The target is an Imm33 domain-containing immunity protein from Eubacteriales, possibly one domain of a larger chain.

Target sequence: MNNFGFVLATKMLVDGKRKVRYMYHEETDNPQDSGWRFFCGDEDDEYVNNPDNIAIYDINTILDIDKSILPYLDSATGTAFEREDENSTFIVSPDFNPDGEEG

Starting nanobody: QVQLVESGGGLVQAGGSLRLSCAASGFTIIYYPTYWYRQAPGKEREWVAAIRSLFGSTRYADSVKGRFTISRDNAKNTVYLQMNSLKPEDTAVYYCNVRFYYSARGKSEYWGQGTQVTVSA

A model of the two together, with the target as the first chain:
């Protein structure tokens, strides 16, 4: 996917070749940033708060690890998906509010 | 631990300006969006502005567009809200907020203590 833009993912996911268990699509004004963020589900606050644990990747790097995300990649911004384990179907994650309350 | 500390509030006359600061510690602001909210007495807390991760694109509530500017200084790990052309209806406690989303159970939200802004007629 050559025009997708870059994604963020944790190094735990990519270096560990671990399947995606949480992902979300956030808005961006930079066409080089797809807005997609991927997590393997075993991260905690301390891990994600450390910027050295997160990096920029090509979407094909993530797809080579976990092809199950492919049907979700056309989802609108403001959507998050979660699953209990790597063999489960993703569901829309509740309580996802990346832009805060408006109005 | 994650902490957000707002400062820069005060009393100002209508038409004046203030700059609020939100000093962050325990995380780095570049990878996570940061928000300003406000709450006036007797009203629900309302979203004011957001600055997004990485490139820092910005969003504003309609009531503040053109008057307020959110920005950040990554070296100081600090988010700002520049408030110009202030009106009495901008009177509120202003809060900064960050949210982390990384798993089904990893949905964390942190708030600062707030800083009072009072705009007199």
């Amino acid at each position: 996917m050559n025009n997708f833009g870059f994604v963020l993912a944790t190094k735990m996911l990519v270096d560990g070749k671990r399947k995606v268990r949480y992902m979300y699509h956030e808005e961006t004004d930079n066409p080089q940033d797809s807005g997609w963020r991927f997590f393997c589900g075993d991260e905690d606050d301390e891990y994600v708060n450390n910027p050295d644990n997160i990096a920029i990747y090509d979407i094909n790097t993530i797809l080579d690890i976990d092809k199950s995300i492919l049907p979700y990649l056309d989802s609108a911004t403001g959507t998050a998906f979660e699953r209990e384990d790597e063999n489960s179907t993703f569901i829309v994650s509740p309580d996802f509010n990346p832009d805060g309350e408006e109005g | 631990q994650v902490q957000l500390v707002e400062s820069g509030g005060g009393l100002v006359q209508a038409g004046g300006s203030l700059r609020l600061s939100c000093a962050a510690s325990g995380f780095t602001i570049i990878y996570y969006p940061t928000y300003w909210y406000r709450q006036a007495p007797g009203k629900e807390r309302e979203w004011v502005a957001a600055i997004r991760s990485l490139f820092g694109s910005t969003r504003y509530a309609d009531s503040v567009k053109g008057r307020f500017t959110i920005s950040r200084d990554n070296a100081k790990n600090t988010v700002y809200l520049q408030m110009n052309s202030l009106k009495p209806e901008d009177t509120a406690v202003y809060y900064c907020n960050v949210r982390f989303y990384y798993s089904a159970r990893g949905k964390s939200e942190y708030w600062g203590q707030g800083t009072q802004v009072t705009v007199s007629a």

The site spans strands, loops and a helical stretch. It mixes nonpolar and aromatic target residues, such as Leu8, Tyr22, Phe39 and Val48, with acidic ones, such as Glu26, Glu27, Asp45 and Asp99. All mutations are in the binder, and numbering runs sequentially along each chain, with no antibody scheme. The structures and binding effects are computed, not measured, and may be mistaken.

Q: Judge the L54V+F55W candidate: does predicted binding drop?

A: Yes, it is predicted to drop sharply, so the starting design remains the incumbent. In CDR2, Val54 keeps leucine's contact with target Leu8 but loses Phe6, while Trp55 meets the same partners as phenylalanine. Shorter reach or added bulk could be responsible.

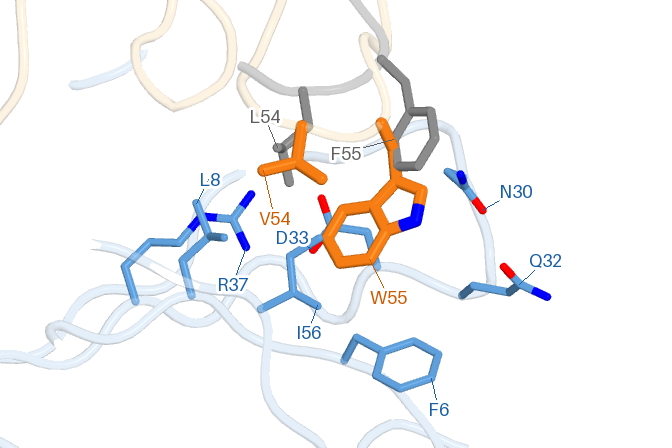
L54V+F55W, with old side chains gray, new ones orange, and target residues including Phe6, Leu8 and Asp33 blue. Throughout, dashed lines are the polar contacts of just the one model drawn; only those that persist from model to model count as bonds in the text.

Q: What happens to binding when the binder carries T28S+Y32F?

A: Modelled binding improves, and both mutations are kept. In CDR1, Ser28 still lies against target Pro51. Phe32 gives up a hydrogen bond to the target's Val48 backbone but stays against Val48 and Ile54, suggesting that a plain ring suffices on this nonpolar patch. Neither mutation can be credited separately.

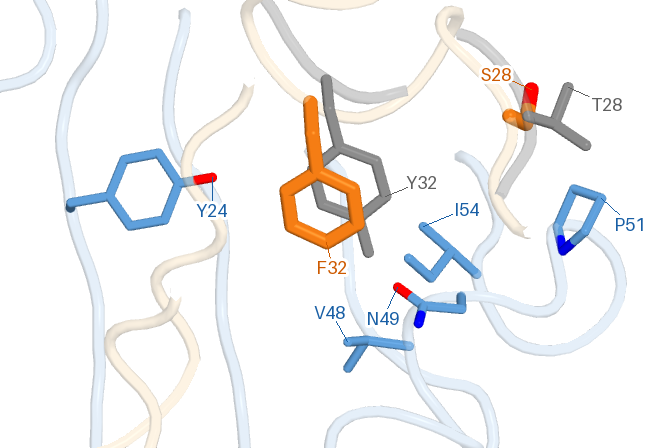
T28S+Y32F beside target Val48, Pro51 and Ile54.

Q: Does Y35K+K107N help or hurt?

A: It hurts predicted binding and is discarded. Binder Lys35 touches target Asp99 but lacks tyrosine's packing and backbone hydrogen bond at Pro98. Binder Asn107 forfeits lysine's salt bridge to target Glu82 and hydrogen bond to Ser93. Either loss may matter.

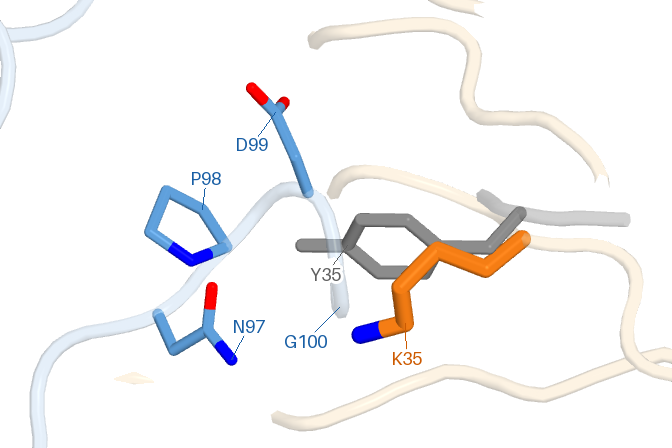
Y35K beside target Pro98, Asp99 and Gly100.

Q: True or false: the R52V+R59F candidate binds less tightly than the incumbent.

A: True, far less tightly by prediction, so the incumbent stays. The two binder arginines form salt bridges with target Glu27 and Asp99, and Arg59 also reaches Glu101. Two nonpolar replacements may suit this acidic patch poorly, but the candidate cannot be placed reliably.

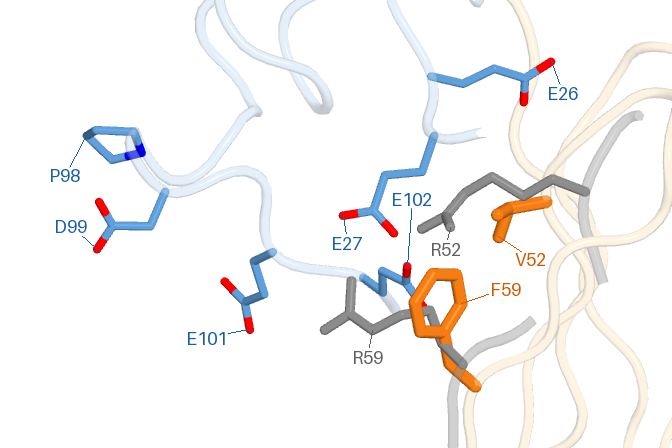
R52V+R59F near target Glu27, Asp99 and Glu101.

Q: Is F100L expected to increase affinity?

A: No; a decrease is expected, and Phe100 stays. This CDR3 ring rests on target Asn49, whereas leucine contacts Asp45 instead. A flat aromatic face probably fits this helical stretch better.

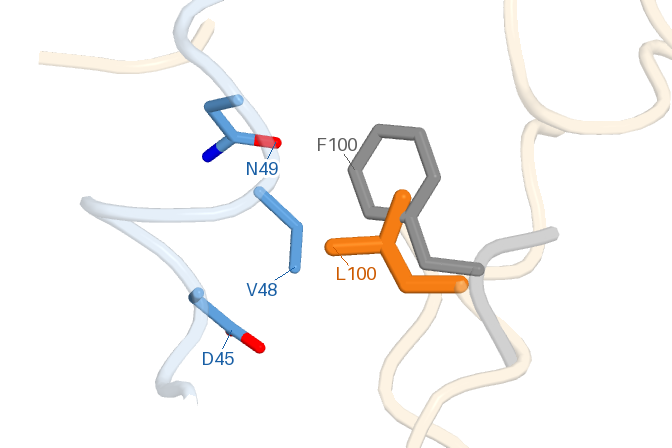
F100L beside target Asp45, Val48 and Asn49.

Q: Any binding benefit from F100W+S103D?

A: None. The pair is a large predicted liability and is dropped. In the incumbent, Phe100 meets target Asn49 and Ser103 meets target Gly41. A larger ring might crowd the site, or aspartate might be repelled by the acidic surface, but no dependable bound structure emerges to tell.

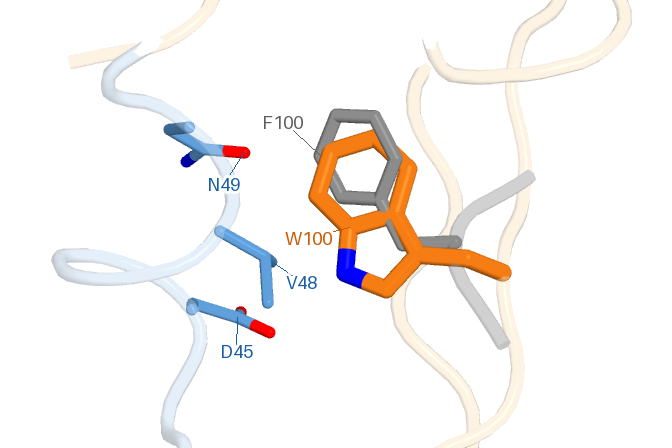
F100W, laid onto the incumbent's pose, near target Asp45, Val48 and Asn49.

Q: Judge the Y31F candidate: does binding drop?

A: No, it holds about steady in the prediction, and Tyr31 is retained. Either ring covers target Leu8, Pro51 and Ile54, so the hydroxyl appears to add little in this design.

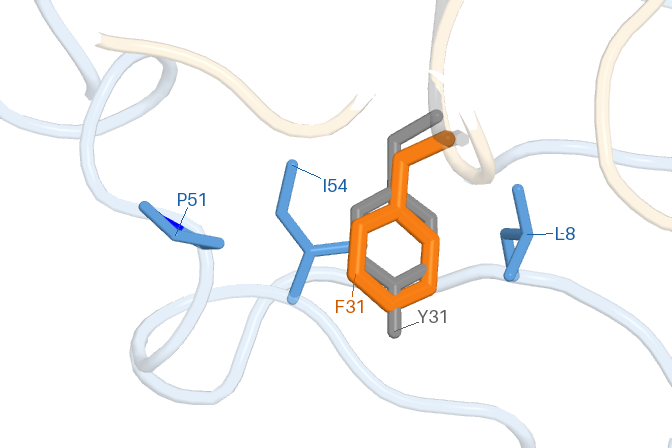
Y31F against target Leu8, Pro51 and Ile54.

Q: What happens to binding with L54F?

A: Predicted binding deteriorates greatly, so Leu54 stays. The binder's leucine nestles against target Phe6 and Leu8, where a rigid, larger ring may not fit. The candidate's own contacts are too uncertain to confirm this.

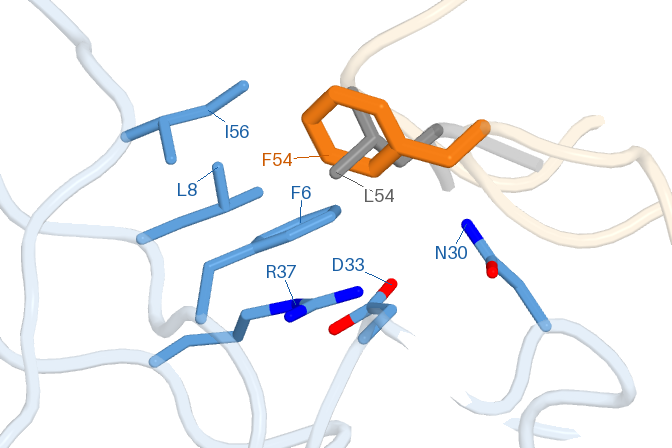
L54F near target Phe6, Leu8 and Ile56.

Q: Does R52S help or hurt?

A: It helps computed binding and joins the incumbent. Ser52 gives up salt bridges to target Glu27 and Asp99 and settles against Glu26. Binder Ser53 gains a backbone hydrogen bond to target Glu26, and binder Ser57 bonds to target Thr28. A better-seated CDR2 may outweigh the lost charge pairing.

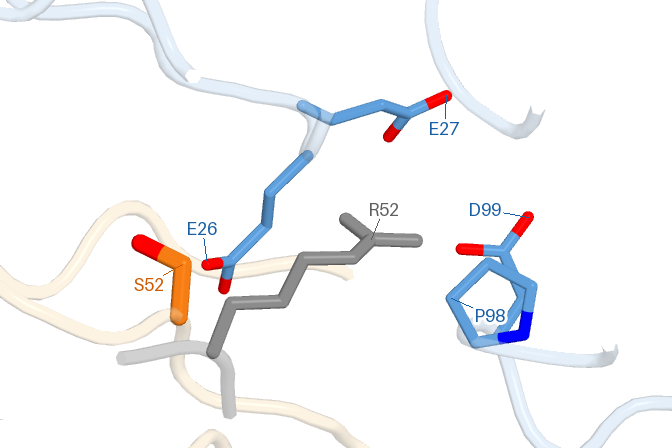
R52S beside target Glu26, Glu27 and Asp99.

Q: True or false: the F55L+Y101P candidate binds less tightly than the incumbent.

A: True; the predicted loss is large, and the pair is rejected. Binder Phe55 normally contacts target Asn30, Gln32 and Asp33. Binder Tyr101 sits among target Tyr22, Tyr24 and Phe96 and hydrogen-bonds to the Asn97 backbone. Both rings disappear, and proline may distort CDR3, though no trustworthy complex shows which matters.

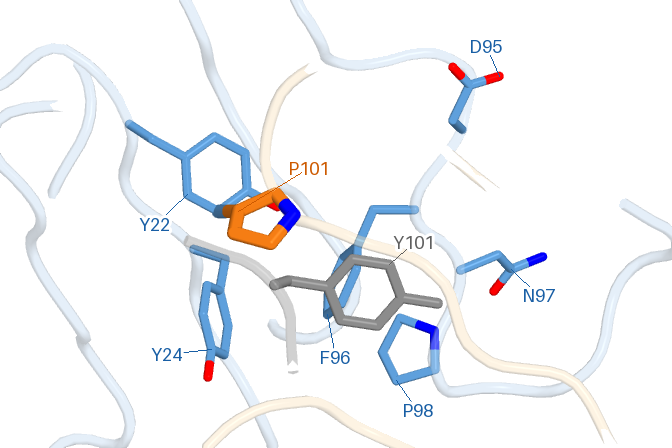
Y101P near target Tyr22, Tyr24, Phe96 and Asn97.

Q: Is S103G expected to increase affinity?

A: No; it is expected to fall, and Ser103 stays. Glycine loses serine's contact with target Gly41 and only grazes Tyr22. Several CDR2 contacts also vanish, perhaps because a more flexible CDR3 lets the binder shift.

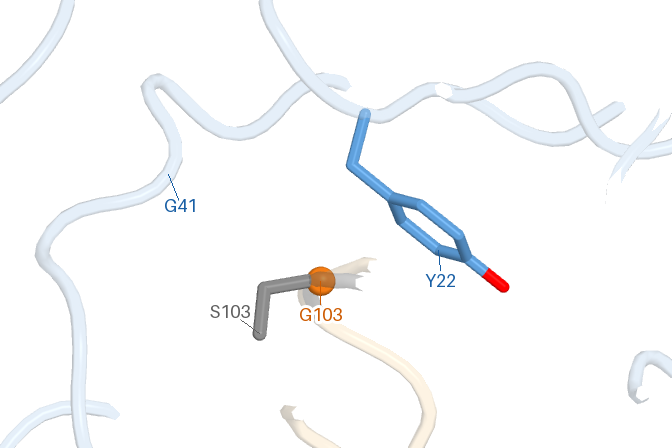
S103G beside target Tyr22 and Gly41.

Q: Any binding benefit from S53A+F100V?

A: None. It is a severe liability in the model, and the incumbent stands. Binder Ala53 lacks serine's hydroxyl, and the hydrogen bonds to target Glu26 and Arg37 are lost. Binder Val100 scarcely reaches target Val48 and Asn49. Both losses plausibly contribute.

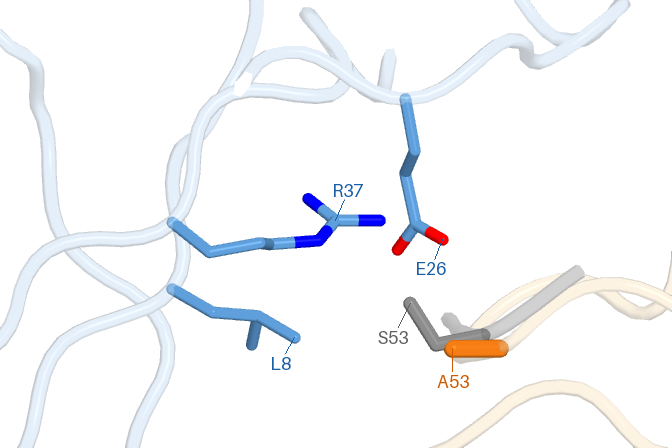
S53A near target Leu8, Glu26 and Arg37.

Q: Judge the L54V+Y101I candidate: does binding drop?

A: Yes, predicted binding drops steeply, and neither mutation is kept. Valine shortens a side chain now touching target Leu8, Asp33 and Ile56. Isoleucine offers neither tyrosine's ring for the target's aromatic cluster nor its hydroxyl. With no reliable placement, the cause remains an inference.

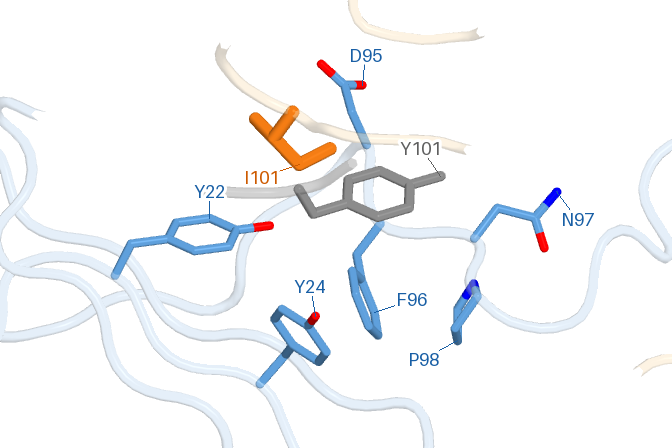
Y101I, laid onto the incumbent's pose, near target Tyr22, Tyr24 and Phe96.

Q: What happens to binding when the binder carries S52Y?

A: Binding is predicted to improve, and Tyr52 is carried forward. It keeps the contact with target Glu26, adds Glu27 and hydrogen-bonds to Asp99. Tyrosine seems to combine serine's access to target Glu26 with arginine's reach.

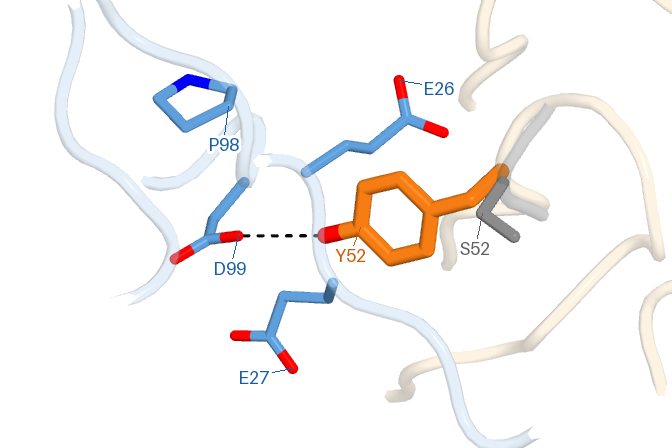
S52Y beside target Glu26, Glu27 and Asp99.

Q: Does Y102F help or hurt?

A: Neither, by prediction, so the incumbent keeps Tyr102. Phenylalanine loses the hydrogen bonds to target Asp45 but preserves packing against Phe39, Glu43, Asp44, Asp45 and Val48. Those bonds appear dispensable.

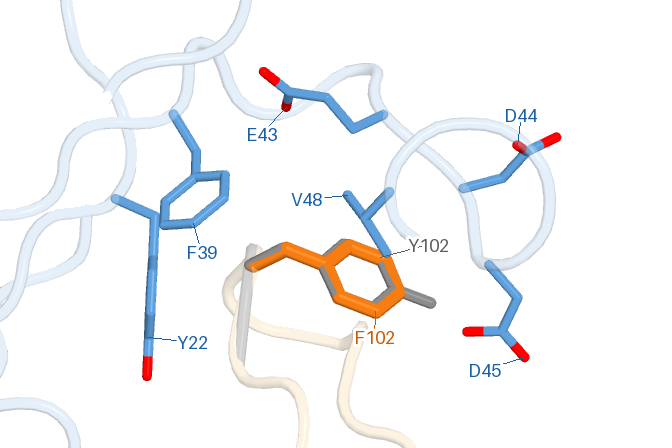
Y102F against target Phe39, Asp45 and Val48.

Q: True or false: the Y102N candidate binds less tightly than the incumbent.

A: True; modelled binding is much weaker, and the mutation is dropped. Asparagine still touches target Phe39 and Val48 and bonds to the Glu43 backbone, but loses the packing along Glu43 to Asp45. Since phenylalanine is tolerated, the ring's broad surface is probably what counts.

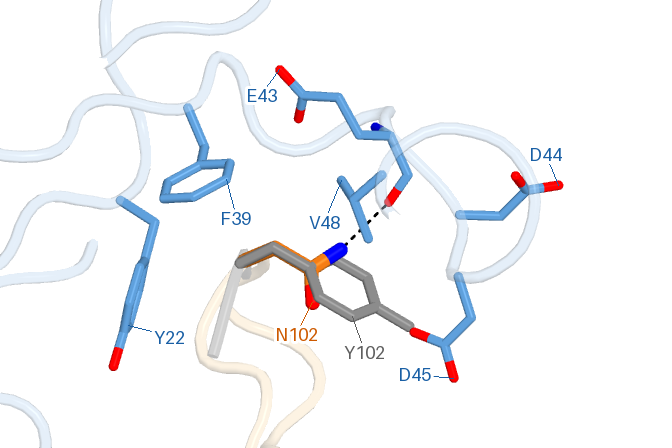
Y102N beside target Phe39, Glu43 and Val48.

Q: Is G106R expected to increase affinity?

A: No; a decrease is expected, and Gly106 stays. Glycine has no lasting target contact, while arginine forms a salt bridge with target Asp45. However, binder Ser103 leaves target Gly41. The contacts explain this poorly; the loop may need glycine's backbone freedom.

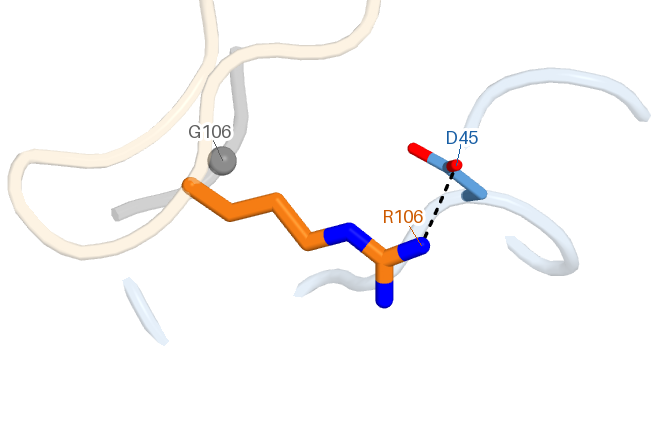
G106R beside target Asp45.

Q: Any binding benefit from G26P+Y102F?

A: Yes, a predicted benefit, and both are kept. Binder Pro26 only brushes target Asn49 and Pro51, but binder Phe27 and Tyr31 gain hydrogen bonds to the backbones of target Asn49 and Ile54, respectively. Binder Phe102 preserves the ring's packing. Because Y102F alone is neutral, proline probably supplies the gain, alone or in combination, perhaps by shaping CDR1.

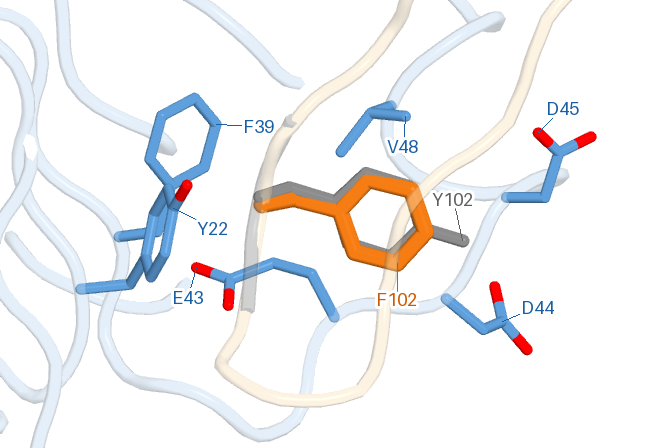
Y102F among target Phe39, Glu43, Asp44, Asp45 and Val48.

The best design overall carries G26P+T28S+Y32F+R52Y+Y102F and is predicted to bind far better than the starting nanobody.

Final sequence: QVQLVESGGGLVQAGGSLRLSCAASPFSIIYFPTYWYRQAPGKEREWVAAIYSLFGSTRYADSVKGRFTISRDNAKNTVYLQMNSLKPEDTAVYYCNVRFYFSARGKSEYWGQGTQVTVSA

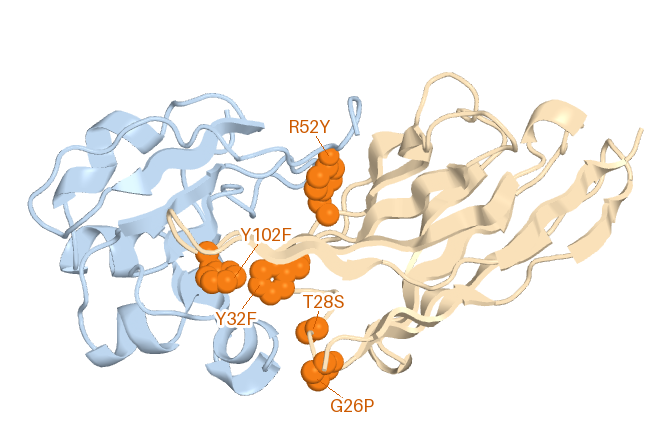
The final complex, with the target pale blue, the binder pale orange and side chains that differ from the start as orange spheres.

The predictions favor a binder with an aromatic CDR3: Phe100 against target Val48 and Asn49, Tyr101 in the target's aromatic cluster, and phenylalanine or tyrosine at 102 over target Phe39. Serine at 103 and glycine at 106 are best retained. In CDR2, they favor Tyr52 across target Glu26 and Glu27 and a leucine-sized side chain at 54. The binder's hydrogen-bonding Ser53 and aromatic Phe55 also look useful, though their evidence, like that for Tyr101, comes from paired mutations. In CDR1, they favor rings at 31 and 32 on the nonpolar patch around target Ile54, with proline at binder position 26.

The predictions argue against removing the CDR3 rings, enlarging position 54, or making positions 52 and 59 both nonpolar. Acidic as the site is, a salt bridge is no guarantee of better predicted binding: at both binder positions 52 and 106, an uncharged residue outperforms arginine.